Student: The target is replication protein O from Pseudomonadota, possibly just one domain of it: MNTRAAVAPGITAELLLEVFDLPVSFHRCLVPITGGVTAALMLSQAIWTTQAIDRAANGWFSKSQDQWTDETGLSRWEQETARRALRSAGFLEERRVGMPAKLWFRVRPEAVWRALQAHTPADRR

The starting binder is a nanobody, numbered sequentially rather than by an antibody scheme: QLQLVESGGGLVQAGGSMRLSCAASRNIRRFIVGWHRQAPGKQRELVAKIFSFYTNYADSVKGRFTISRDNTKNTVYLQMNSLKVEDTAVYYCAALSRSSKQAYWGQGTQVTVSS

Co-folded model of the target and the binder:
């Protein structure tokens, strides 16, 4: 076997990981308390956003539907469903402010914490 | 897989101004990007950070420093006005995403404020 035809480089998982954009992640512990992966992903991003804002904002941040999509990959329908679940659970407040109105959000960390504690098995006490 | 290169440092007199740049090797819109500084013998401290249009500043620089971002150039800037001798430090750019456990850091640029 002294000669062979040139072989095009194969597409491997390692190549894909090097050329993809950075993955979007969520906290698995939030799935049982939010009702699903899409809500857990949105809440995870909301908590992430909260750490980046000025303390004077008291946790409030504005984020458009397009910004949610860019940051999470969630469609409009997935966002609407997730927002409803998170409001219903008391984890994410919403407010419309301004002219034209912008949608503002605030995580309720104490509510999230209480829900996690209530869900956590007793053997973790 | 993210490289950060700082530039714009140097020597400046107290009361002067300087702009630092942090050029990123890829799109940084979903990163928290920050400037940190470390003076000799001191711990590295956060100076300013930006995510989307959200900004946050250390109390010691509020009103004097402005962080900004140009996503078309993948670059974050730190405009430093009314510089004080206490601002003398090596300034580092750092970027963090939720997909990484550790921040990406530049090599730093020296800022020296003389009286």
């Amino acid at each position: 076997m002294n000669t062979r035809a040139a072989v095009a480089p194969g597409i491997t998982a390692e190549l894909l990981l090097e050329v993809f954009d950075l993955p979007v992640s969520f906290h698995r512990c939030l799935v049982p308390i939010t009702g699903g992966v899409t809500a857990a992903l949105m809440l995870s991003q909301a908590i992430w956003t909260t750490q980046a804002i000025d303390r004077a904002a008291n946790g409030w941040f504005s984020k458009s539907q397009d910004q949610w999509t860019d940051e999470t990959g969630l469609s409009r329908w997935e966002q609407e469903t997730a927002r409803r679940a998170l409001r219903s659970a008391g984890f994410l407040e919403e407010r419309r402010v301004g002219m034209p109105a912008k949608l503002w959000f605030r995580v309720r960390p104490e509510a999230v914490w209480r829900a996690l504690q209530a869900h956590t098995p007793a053997d973790r006490r | 897989q993210l490289q950060l290169v700082e530039s714009g440092g140097g020597l400046v007199q107290a009361g002067g101004s300087m702009r630092l740049s942090c050029a990123a090797s890829r799109n940084i819109r979903r990163f928290i990007v920050g400037w940190h500084r470390q003076a000799p013998g001191k711990q590295r401290e956060l100076v300013a950070k930006i995510f989307s249009f959200y900004t946050n500043y250390a109390d010691s620089v509020k009103g004097r420093f402005t962080i900004s971002r140009d996503n078309t150039k993948n670059t974050v800037y730190l405009q430093m006005n009314s510089l004080k001798v206490e601002d003398t430090a090596v300034y580092y750019c750092a970027a963090l995403s939720r997909s990484s456990k550790q921040a990406y850091w530049g090599q730093g640029t020296q800022v020296t404020v003389s009286s």

Where is the site?

Tutor: It spans the target's helical Q45, W48, A52, D70 and E71, strand residues F61 to K63, and loops including L22 to H27. Every structure and binding effect here is a computer prediction, not a measurement.

Student: Binder R30 in CDR1 forms a salt bridge with target D21 and hydrogen-bonds to D70's backbone. R98 in CDR3 contacts target S25, S44 and W48. What does R30P+R98Y do?

Tutor: The mutant is about level by the score, so the start remains our reference, the best design so far. P30 touches target L22, while Y98 adds a hydrogen bond to H27, perhaps offsetting the lost polar contacts.

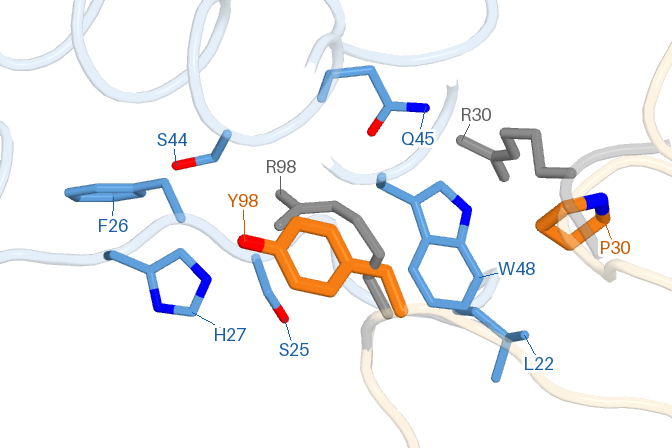
R30P+R98Y is shown with old side chains gray, new ones orange, and target residues including L22, H27 and W48 blue. Each close-up shows one of several predicted models, with close polar atoms joined by dashes; only those that persist from model to model count as bonds in the text.

Student: And F51Y+R98Q? F51 in CDR2 rests against target W48, T49, A52 and E71, and R98 against S44 and W48.

Tutor: This is predicted to bind more tightly and becomes the reference. Y51 hydrogen-bonds to target Q45 and E71, and Q98 to Q45. Both still touch W48, so they probably satisfy polar groups around it while preserving packing.

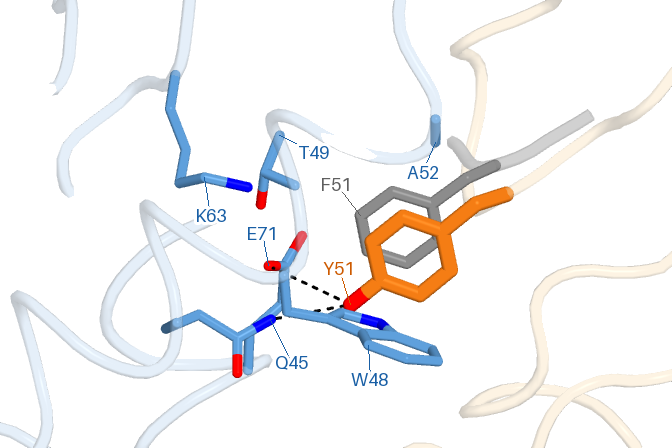
F51Y is shown with target Q45, W48 and E71.

Student: What about R30I+Y54F+L96Y? R30 now bonds to target E71's backbone, and L96 touches W48. Y54 in CDR2 lies against target T49, A52, I53 and F61, bonding to K63 and S62's backbone.

Tutor: It is far inferior by the score, with no reliable placement on the target. Losing Y54's hydroxyl may cost hydrogen bonds, but the other replacements could also be responsible.

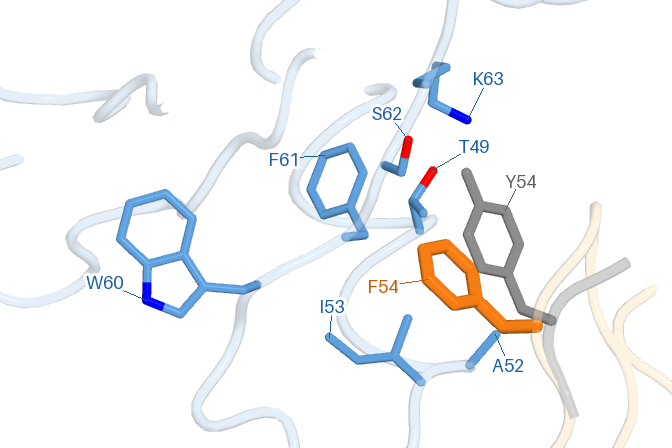
Y54F is overlaid on the earlier pose, near target F61, S62 and K63.

Student: R30F+Y51E changes the residues bonding to target E71's backbone and to Q45 and E71, respectively. What follows?

Tutor: Predicted binding is much weaker, and the pose is uncertain. Glutamate removes an aromatic ring and might be repelled by target E71.

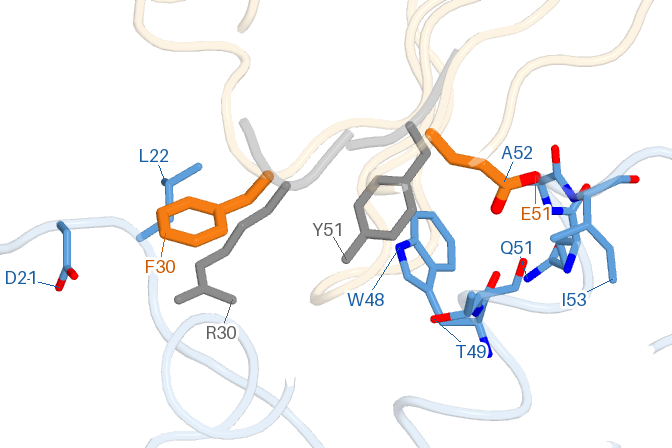
R30F+Y51E is overlaid on the earlier pose, near target L22, W48 and A52.

Student: How does Y54R+S99I fare? Y54 covers the patch around target F61, whereas S99 only grazes target S25.

Tutor: By the score it is far inferior, and its contacts cannot be trusted. Charged, flexible arginine plausibly suits that largely nonpolar patch poorly.

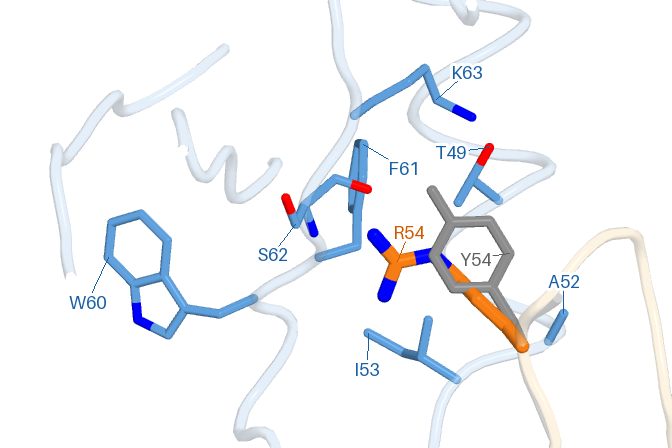
Y54R is overlaid on the earlier pose, near target I53 and F61.

Student: And Y51I+F53G, where Y51 bonds to target Q45 and E71, and F53 leans on target Q67?

Tutor: The mutant is predicted to bind far more weakly, without a dependable pose. Isoleucine cannot make those hydrogen bonds, and glycine may loosen CDR2.

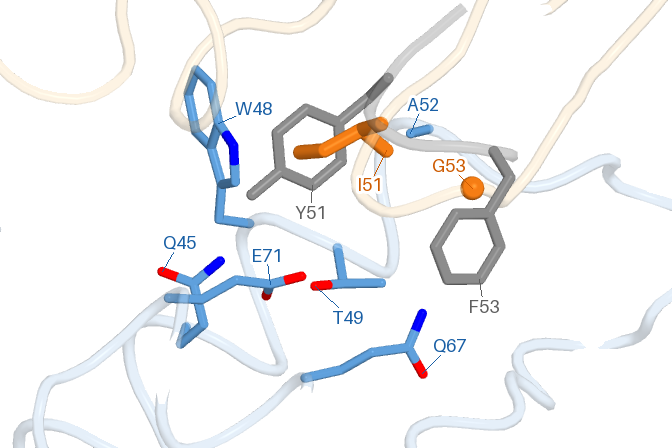
Y51I+F53G is shown with target Q45, Q67 and E71.

Student: F31 touches target L22, and Y54 bonds to target S62 and K63. What happens with F31Y+Y54V?

Tutor: It is far inferior by the score, and no clear binding arrangement emerges. Valine is probably too short to replace tyrosine's packing and lacks its hydroxyl, though F31Y may contribute.

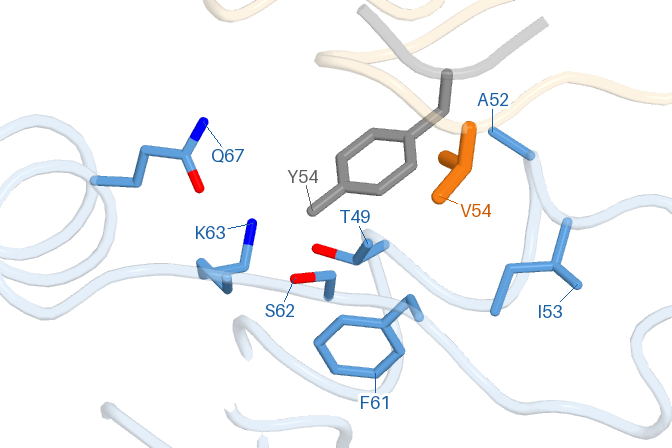
Y54V is shown with target F61, S62 and K63.

Student: What of S97I+Q98T in CDR3? S97 skims target W48, while Q98 lies against it and bonds to Q45.

Tutor: Weaker binding is predicted. I97 reaches target L22, and T98's backbone bonds to S25. Position 98 loses its Q45 bond and binder R30 its E71 bond, which may outweigh the gains.

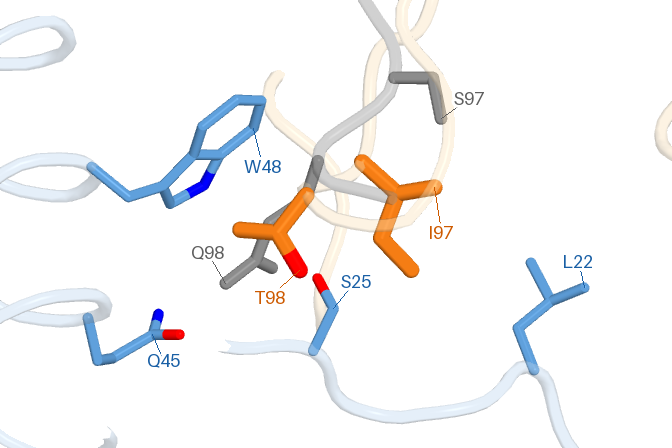
S97I+Q98T is shown with target L22, S25, Q45 and W48.

Student: Consider I32F+F53T+Y54W. I32 contacts target W48, Q51 and A52, F53 meets Q67, and Y54 occupies the F61 patch.

Tutor: This is predicted to bind much more weakly, with its placement unresolved. The bulkier rings at 32 and 54 might crowd the target's helix.

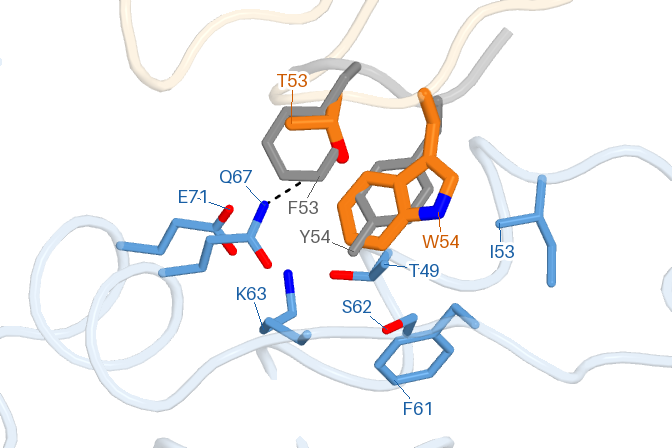
F53T+Y54W is shown with target F61, K63 and Q67.

Student: L96 rests on target W48, which S97 only brushes. What does L96F+S97F give?

Tutor: A mutant inferior by the score. F97 gains target L22 and P23, but F96 hardly reaches W48. Binder R30, I32 and F53 also lose contacts, suggesting that the rings shift the fit.

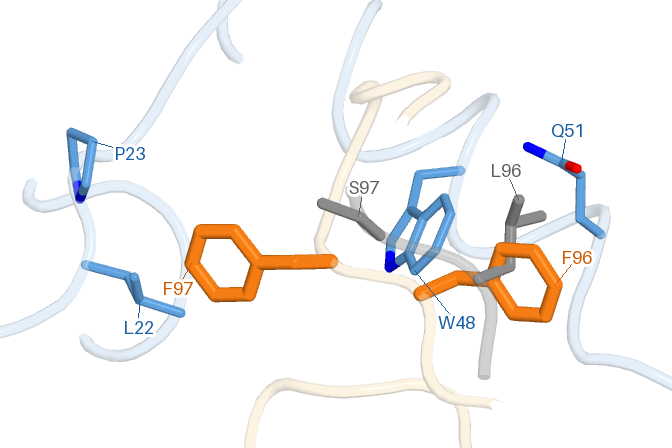
L96F+S97F is shown with target L22, P23 and W48.

Student: And I32M+L96K? Both old residues touch target W48, with I32 also meeting Q51 and A52.

Tutor: It is superior by the score, and both replacements carry forward. M32 keeps the same partners, K96 only grazes W48, and binder Q98 switches its bond from target Q45 to S25's backbone. Flexible methionine may fit better, but the contacts do not clearly explain the gain.

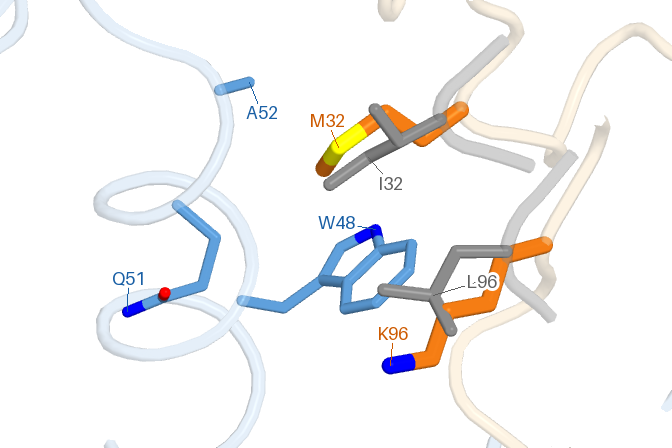
I32M+L96K is shown with target W48, Q51 and A52.

Student: In CDR2, F53 leans on target Q67, and N56 touches target I53 and bonds to its backbone. What about F53E+N56S?

Tutor: Predicted binding is tighter, making this the reference. E53 hydrogen-bonds to Q67, and S56 touches target D54. A carboxylate may suit Q67's amide better than a nonpolar ring does.

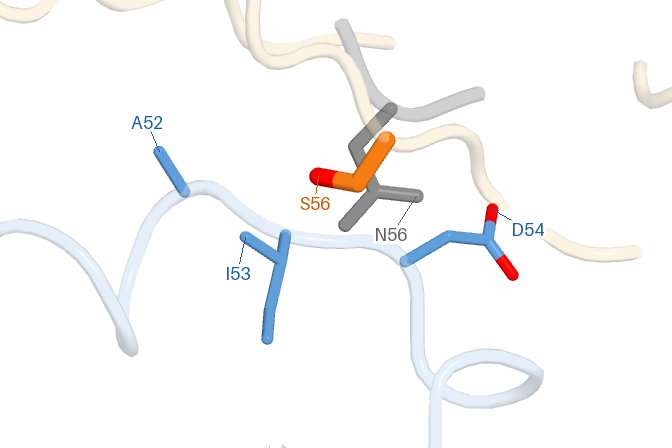
N56S is shown with target A52, I53 and D54.

Student: M32I+S56N+Q98R restores starting residues. Currently M32 and Q98 touch target W48, and S56 touches D54. How does it compare?

Tutor: It is inferior by the score. I32 keeps methionine's partners, N56 regains the bond to target I53, and R98 adds S44 and Q45. Those contacts leave the decline unexplained, although binder Y51 and Y54 both lose some packing.

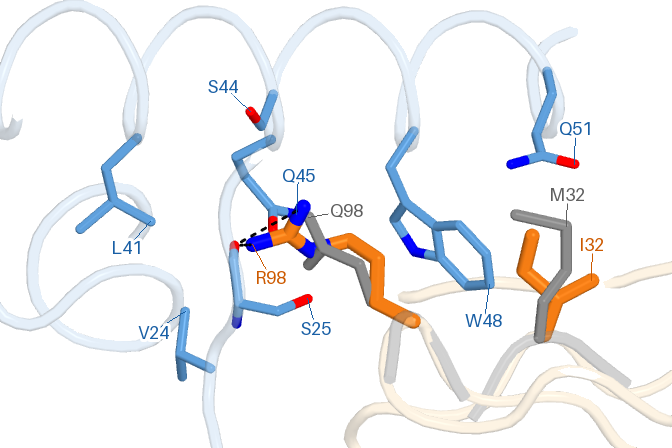
M32I+Q98R is shown with target S25, Q45, W48 and Q51.

Student: What about R26K+Y51K+S97D? R26 and S97 lightly touch target L22, while Y51 bonds to Q45 and E71.

Tutor: It is predicted to bind more weakly. K26 has no stable contact, and D97 skims target W48. K51 forms a salt bridge with E71 but loses the Q45 bond and approaches target K63, whose like charge may repel it.

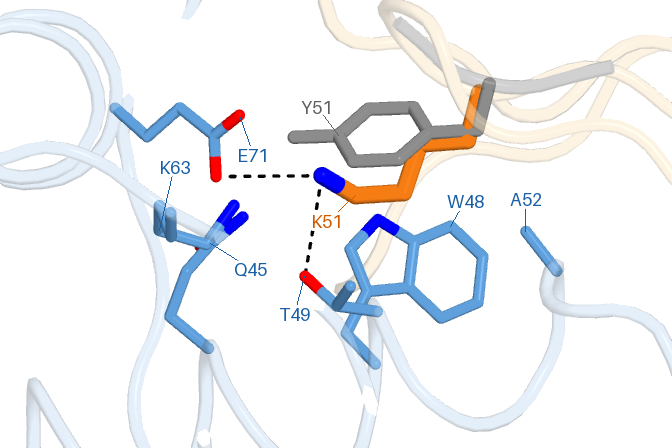
Y51K is shown with target Q45, K63 and E71.

Student: And R30Y+F31D+A103T? R30 and F31 touch target L22, R30 also bonds to D70's backbone, and A103 has no lasting contact.

Tutor: This mutant is superior by the score and becomes the reference. Y30 hydrogen-bonds to target D70 and lies against D70 and E71. Neither D31 nor T103 holds a contact, so Y30 is a plausible contributor, though its effect is not isolated.

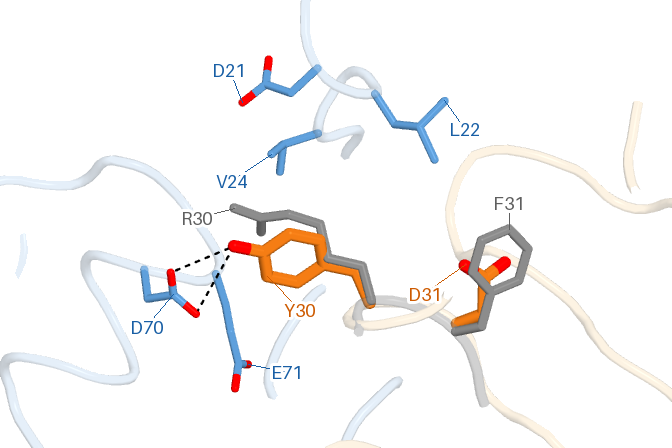
R30Y+F31D is shown with target L22, D70 and E71.

Student: In CDR3, S99 brushes target P23 and S25, and K101 has no consistent partner. What does S99A+K101R do?

Tutor: Tighter binding is predicted, so both replacements stay. A99 settles against P23, while R101 hydrogen-bonds to target S25 and H27 and lies against H27 and W48. Arginine's flat guanidinium group probably combines bonding and packing more readily than lysine's amine.

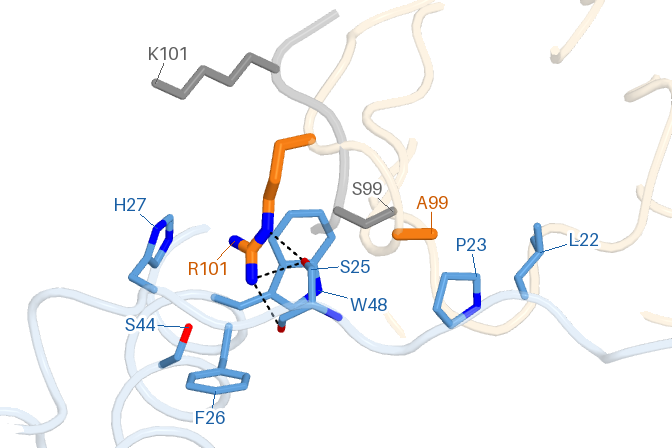
S99A+K101R is shown with target P23, S25, H27 and W48.

Student: How about R26K+Y30I? R26 now touches target L22, and Y30 engages D70 and E71.

Tutor: By the score it is far inferior. K26 bonds to the backbone of target E18 and F20, and I30 contacts V24, E71 and W48. The D70 bond disappears, as does binder K49's bond to target Q51, suggesting a less favorable seating.

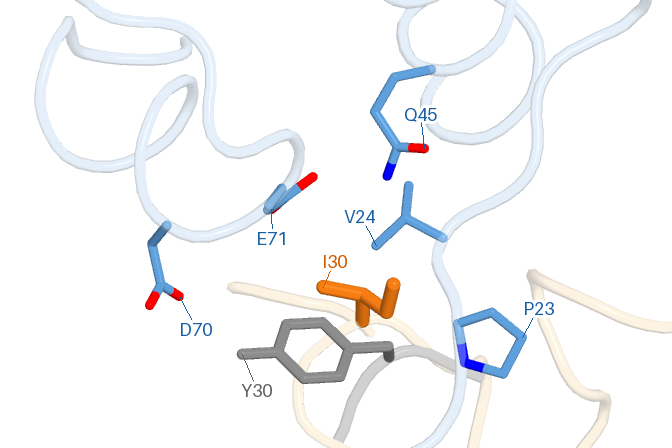
Y30I is shown with target V24, D70 and E71.

Student: Which design is best overall?

Tutor: The reference carrying R30Y+F31D+I32M+F51Y+F53E+N56S+L96K+R98Q+S99A+K101R+A103T. It has a confidently modelled interface and is predicted to bind far more tightly than the start: QLQLVESGGGLVQAGGSMRLSCAASRNIRYDMVGWHRQAPGKQRELVAKIYSEYTSYADSVKGRFTISRDNTKNTVYLQMNSLKVEDTAVYYCAAKSQASRQTYWGQGTQVTVSS

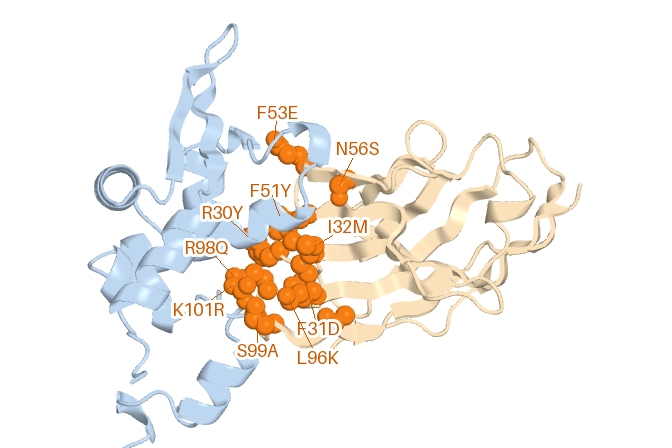
The final complex is shown with the target pale blue, the binder pale orange, and side chains differing from the start as orange spheres.

Student: What does this target want from a binder?

Tutor: The predictions favor surrounding target W48 with binder M32, Y51, K96, Q98 and R101, with hydrogen bonds to nearby polar groups. They favor tyrosines that both pack and bond: Y30 at target D70, Y51 at Q45 and E71, and Y54 at F61 and S62. Around these, they favor polar E53 facing target Q67 and small residues at binder positions 56 and 99.

They argue against replacing Y54, putting a charge or isoleucine at 51, isoleucine at 30, or bulky nonpolar groups at 97. Because every mutant combines replacements, each of these preferences remains an inference.